The target is endoribonuclease YbeY from the Patescibacteria group.

Target sequence: MKHEILVYNKTPQKTPKKFIENVILRALDFIKLKQPVELAVLVVSKEEIKRLNKIWRKKNEIPDELSFGLNSRSPAIGAGLARFNKNMLSLGEIVINAGKISDRNYLRAILIHSLLHLLGYDHEKSAAKARKMEQLETKILKHVA

Starting minibinder sequence: DDDDDDADALDAALARGDVFFFLRAGRFFYPVLARRNDDGTITLSIWPLALGSSGGDPDPDAPRYRFRSAAEALAFLARLRARLRRLARREDR

Here is the predicted structure of the unmutated complex.
């Protein structure tokens, strides 16, 4: 099963594209999805991620990451307009604050966290579900490290 | 994928609130905010995801396009995507 991870740098800073791709590919291998998936990782300035957060979440803070799958999901809208292969499910986009890419351990953690949000594991309204997601994050972190 | 399922999906999503997604054409990514107006028409607000953007507040002058239906809005996005894909191929050369 071959997943496709597209990494785009929208900043003048250098971006560890191969590292980002490999972390997500190894995380997906650990999760063992039933079908191949495609997603994009966009590395943007802190100003741009703040703008996206204000537009979409109506918040003024500068986040470390944003995941755009659940709220842009009509599955047909996101996937149809961005499809690369009709046999491949497009999960959407992960947006990363370029100010958070210098620490590889931290970057690994936010990539895995963002991926799980994109896959729909985020149930922050329940302490039990939050603990289950945290346990899964820990297992994946050990696998990809 | 070839049919009007996309329009029905957009209508269903708009019934739950504003919809945000990226229009993707090669390496071009355009944030799109879709909103259903009180008169039932649909407004698309479209911004470029730019390198070193000006930052700060959303651009109040960002282009807005109004459509009678979800199908019309998606047809416009498909034509825009096709144009952007042609531009992306020229730049990748």

All structures and outcomes here are predicted by computer, and none is measured in the lab.

## Mutant 1: L51Q and D57W

Problem: In the binder's loop, L51 has no stable contact with the target, while D57 forms a salt bridge to target K54. What do L51Q and D57W do together?

Solution: Predicted binding is unchanged, so the starting design remains the parent sequence. Q51 grazes target K10 and T11, and W57 lies against target E48, R51, L52 and I55, hydrogen bonding to E48. These gains may just offset the lost salt bridge.

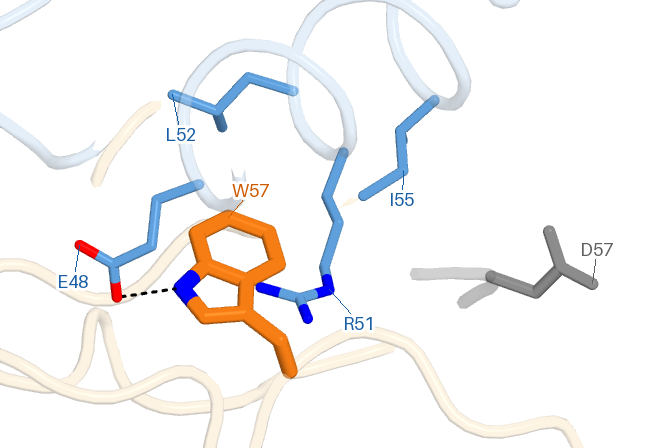
D57W near target E48, R51, L52 and I55, with the old binder overlaid on the new pose (old side chain gray, new orange, target blue). In every panel, a dashed line is a polar contact in that particular model; the text follows the consensus of the predictions, so the two can differ.

## Mutant 2: D6N and L51Q

Problem: D6, in the binder's first helix, only brushes target A76. How does D6N fare alongside the loop mutation L51Q?

Solution: Computed binding holds steady, and neither is kept. N6 skims target G80 and L81, and Q51 rests on target K10, contacts probably too peripheral to matter.

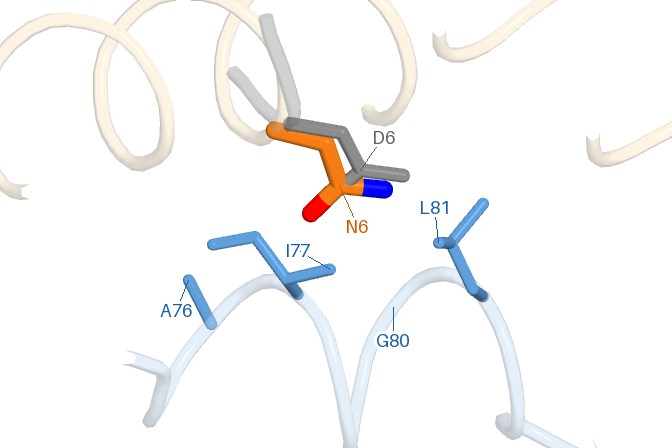
D6N with target A76, I77, G80 and L81.

## Mutant 3: A9L and F29Y

Problem: Binder A9, in the first helix, has no lasting contact, while F29, on the second strand, covers target Y8, A40, L42 and E93. What follows from A9L with F29Y?

Solution: Predicted affinity falls, and both are dropped. L9 reaches target R73, but Y29 loses A40, and binder R24 loses its salt bridge to target E93. The added hydroxyl may fit poorly here, though A9L could share the blame.

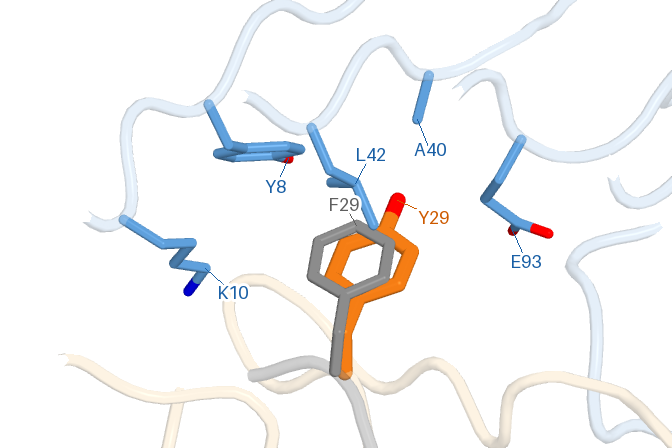
F29Y with target Y8, K10, A40, L42 and E93.

## Mutant 4: A50V, L51S and P60A

Problem: In the binder's loop, A50 lightly touches target K10 and E48, while L51 and P60 have no regular partner. What about A50V, L51S and P60A?

Solution: Computed binding goes up, and this mutant becomes the parent sequence. V50 packs against target E48, S51 grazes K10 and E48, and A60 stays free. Binder G52 gains a backbone hydrogen bond to target K10. The loop seems better seated, but no single mutation can be credited.

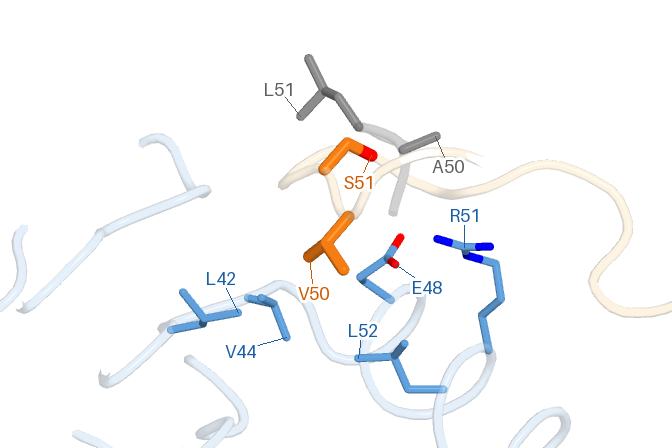
A50V and L51S near target L42, V44, E48, R51 and L52, with the old binder overlaid on the new pose.

## Mutant 5: F20Q

Problem: F20, on the binder's first strand, nestles against target I55, W56 and F68. What is the effect of F20Q?

Solution: Predicted affinity falls sharply, and F20 stays. Q20 still touches W56 and hydrogen bonds to its backbone, but leaves I55 and F68. A polar amide is probably a poor substitute for a ring on this hydrophobic patch.

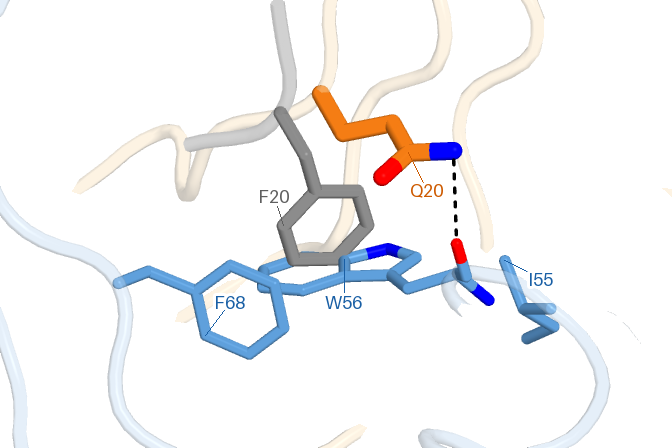
F20Q with target I55, W56 and F68.

## Mutant 6: A13G, F21D and S53I

Problem: Binder helix residue A13 brushes target R73 and S74, strand residue F21 sits on I77 and L81, and loop residue S53 skims K10, S45 and E48. How do A13G, F21D and S53I fare?

Solution: This is a much poorer predicted binder and is discarded. Its pose is too uncertain to read contacts from. Placing a charge against two hydrophobic side chains is a plausible cause, but F21D is not tested alone.

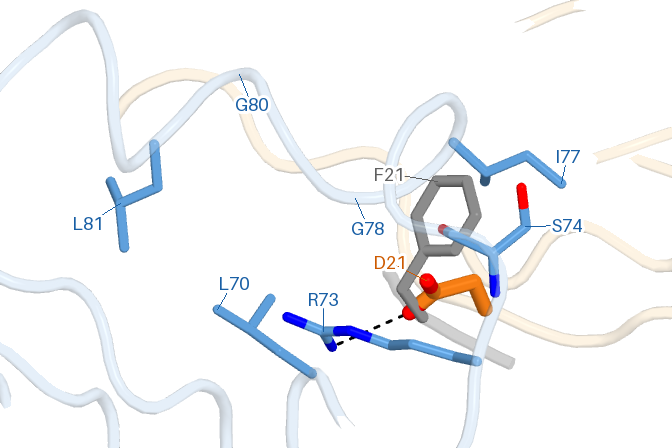
F21D with nearby target residues, including I77, G78 and L81.

## Mutant 7: R81H

Problem: R81, in the binder's second helix, now makes only glancing contact with target R83. Does R81H matter?

Solution: Predicted binding is unchanged, and R81 is retained. H81 meets target F84 while binder L77 loses target L81, perhaps an even trade.

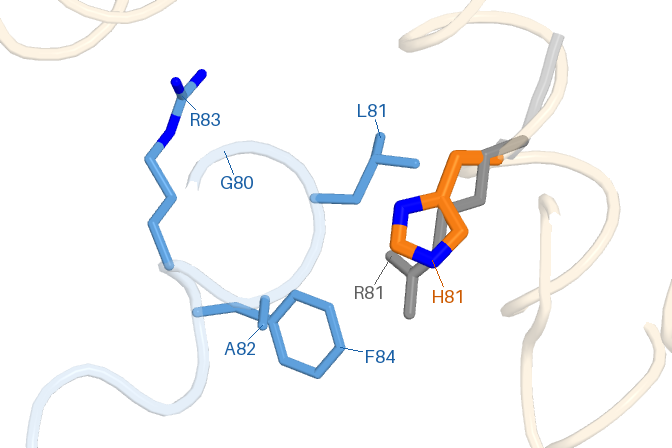
R81H with target G80, L81, A82, R83 and F84.

## Mutant 8: A13K

Problem: Binder A13 lies just within reach of target R73 and S74. What does A13K do?

Solution: Computed binding stays level, so the parent sequence stands. K13 lies along target S74 and P75 but forms no salt bridge, which may be why its extra length earns nothing.

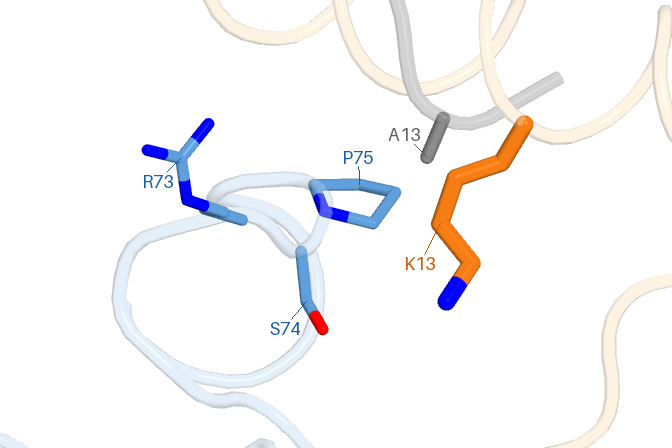
A13K with target R73, S74 and P75.

## Mutant 9: D6R and W47H

Problem: Binder D6 grazes target A76, and W47, on the third strand, leans on target I55. What comes of D6R with W47H?

Solution: Predicted binding is improved, and both join the parent sequence. R6 hydrogen bonds to the backbone of target G80, and the smaller H47 still reaches I55. Binder A13 gains target P75, F21 gains G78, and F20 forms a backbone hydrogen bond to S74. A closer fit along this stretch may explain the gain, though the two mutations cannot be separated.

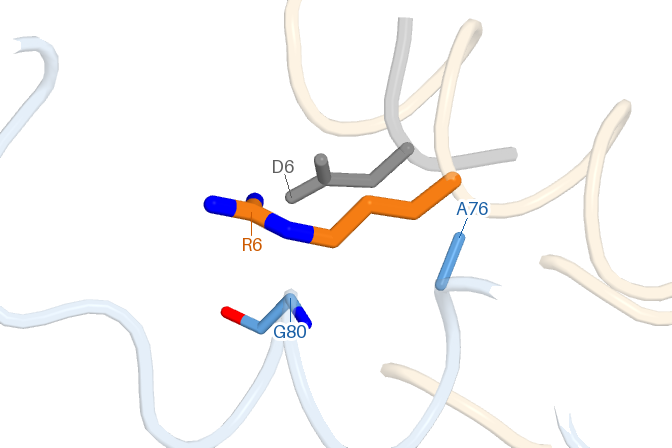
D6R with target A76 and G80.

## Mutant 10: R24H

Problem: R24, on the binder's first strand, forms salt bridges to target E38 and E93 and touches A82. How does R24H compare?

Solution: Computed binding goes down, and R24 stays. H24 hydrogen bonds to target Y8 and contacts L81, but both salt bridges disappear. Histidine, shorter and mostly neutral, likely cannot satisfy the acidic pair.

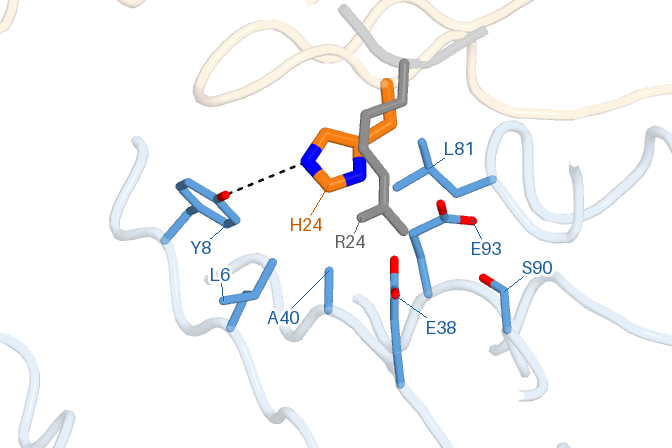
R24H with nearby target residues, including Y8, E38, L81 and E93.

## Mutant 11: L10T and V32L

Problem: L10, in the binder's first helix, rests on target I77, while second-strand V32 has no consistent contact. What happens with L10T and V32L?

Solution: The pair is predicted to impair binding and is dropped. T10 still meets I77 and L32 stays free, but binder A13 loses target P75 and F20 loses its bond to S74. Threonine may support the helix less well, or L32 may disturb the fold.

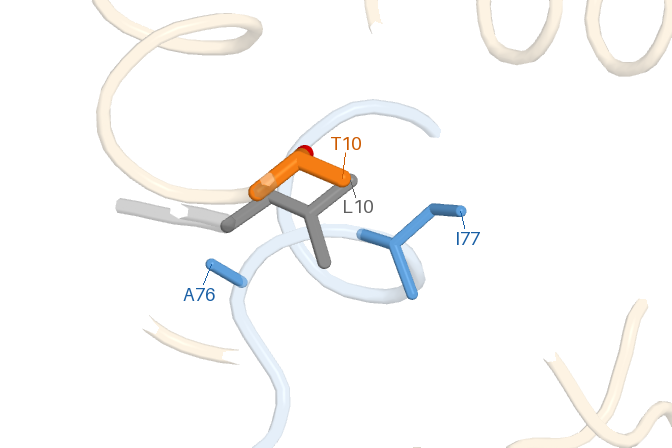
L10T with target A76 and I77.

## Mutant 12: F20Y, L23Y and F29Y

Problem: On the binder's strands, F20 contacts target W56 and S74, L23 skims L81, and F29 covers Y8, A40, L42 and E93. What do F20Y, L23Y and F29Y bring?

Solution: Predicted binding is greatly reduced, and none is kept. No reliable pose emerges. Burying new hydroxyls could be costly, but the responsible position is unknown.

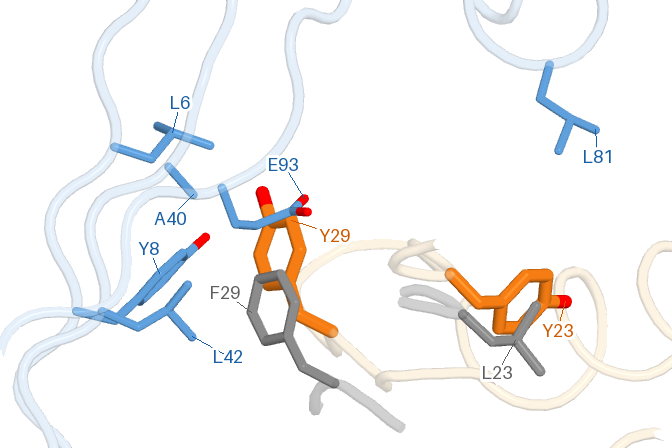
F29Y and L23Y with target L6, Y8, A40, L42, L81 and E93.

## Mutant 13: L10V and F29W

Problem: Binder L10 touches target I77, and F29 spans target Y8, A40, L42 and E93. How does L10V combine with F29W?

Solution: Computed binding goes down steeply, leaving the parent sequence in place. Both positions keep their partners, so direct contacts do not explain the drop. As in mutant 11, the binder loses contacts with target P75 and S74, hinting that a shorter, β-branched residue at 10 unsettles the helix. The bulkier W29 may also contribute.

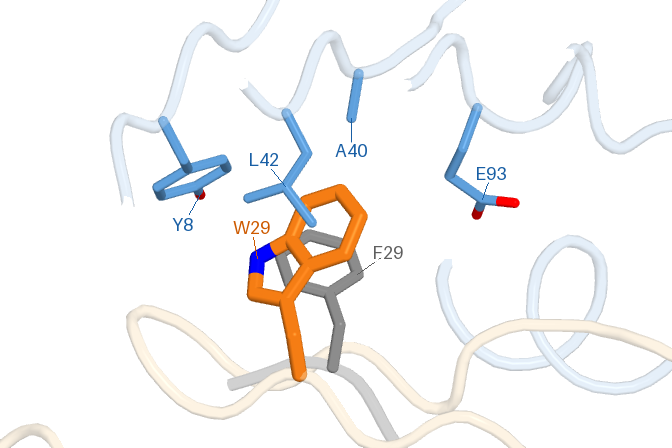
F29W with target Y8, A40, L42 and E93.

## Mutant 14: F20I, P31I and G52H

Problem: Binder F20 contacts target W56 and S74, second-strand P31 sits on L52 and I55, and loop residue G52 shares a backbone hydrogen bond with K10. What results from F20I, P31I and G52H?

Solution: Predicted affinity falls a long way, and all three are rejected. The pose shifts: I20 touches target W56 and F68, I31 keeps only L52, and H52 loses K10. The loop may need glycine's flexibility, though any of these mutations could be responsible.

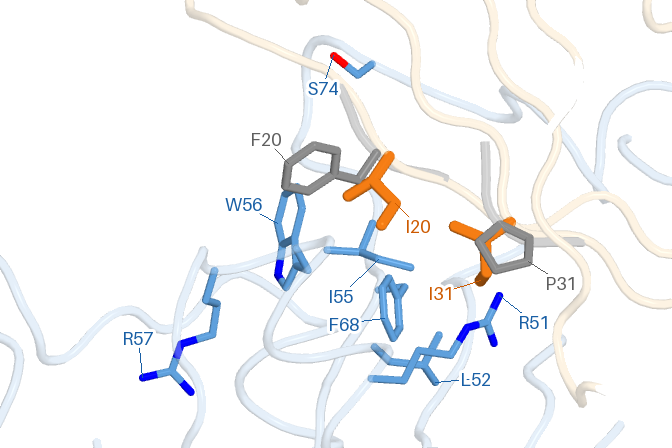
F20I and P31I with nearby target residues, including L52, I55, W56 and F68.

## Mutant 15: P48M

Problem: P48, in the binder's loop, hydrogen bonds through its backbone to target R51. What does P48M change?

Solution: The mutant is a poorer predicted binder, so P48 remains. M48 keeps that bond, but binder L49 loses its own to target R51, and V50 leaves target L42 and E48. Proline's rigidity probably holds its neighbors in place.

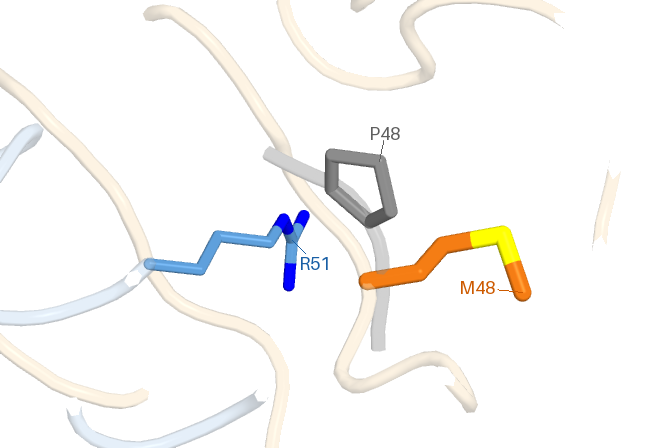
P48M with target R51.

## Mutant 16: F28D

Problem: F28, on the binder's second strand, makes no persistent contact with the target. Does F28D have any effect?

Solution: Predicted affinity rises, and F28D is kept. D28 makes no stable contact either, so the effect appears indirect. Binder S51 gains a hydrogen bond to the backbone of target K10, while binder R27 approaches the like-charged target K17. Aspartate might soften that repulsion, but the contacts leave the cause open.

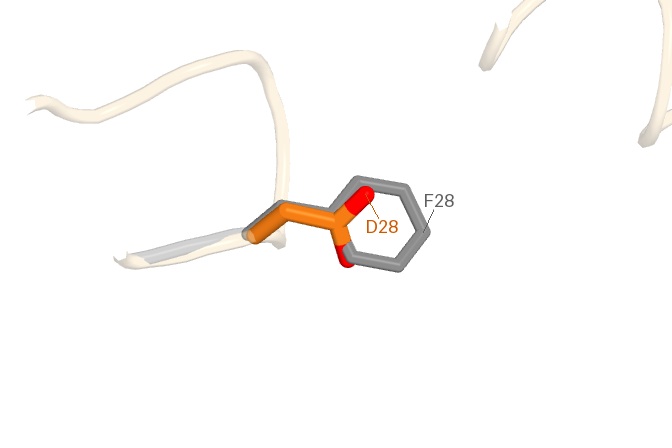
F28D, with no target residue close enough to draw.

## What this target wants

Mutant 16 is the best design overall, carrying D6R, F28D, W47H, A50V, L51S and P60A. Its modelled interface is confident, and its predicted binding is far better than that of the starting design.

Final sequence: DDDDDRADALDAALARGDVFFFLRAGRDFYPVLARRNDDGTITLSIHPLVSGSSGGDPDADAPRYRFRSAAEALAFLARLRARLRRLARREDR

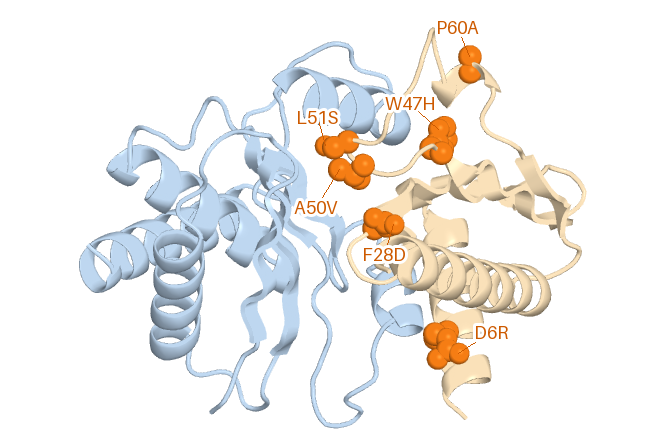
The final complex, with the target pale blue, the binder pale orange and side chains that differ from the start as orange spheres.

The predictions favor phenylalanines on the binder's strands: F20 against target I55, W56 and F68, F21 against I77 and G78, and F29 against Y8, A40, L42 and E93. Binder F22, never mutated, covers target L42, L52, F68, E93 and V95. Of these, only F20 is tested alone, but every mutant replacing one has lower predicted affinity.

Around that core, the predictions favor a long, positive side chain at binder position 24 for target E38, and probably leucine at 10 for target I77. The binder's loop does best with rigid P48, compact V50 and S51, and G52, lying along target R51, E48 and K10. Aspartate is preferred to phenylalanine at 28, while 13 and 81 tolerate the substitutions tried singly.

The changes to avoid are polar or bulkier replacements for the core phenylalanines, loss of the charge at 24 and loss of the proline at 48.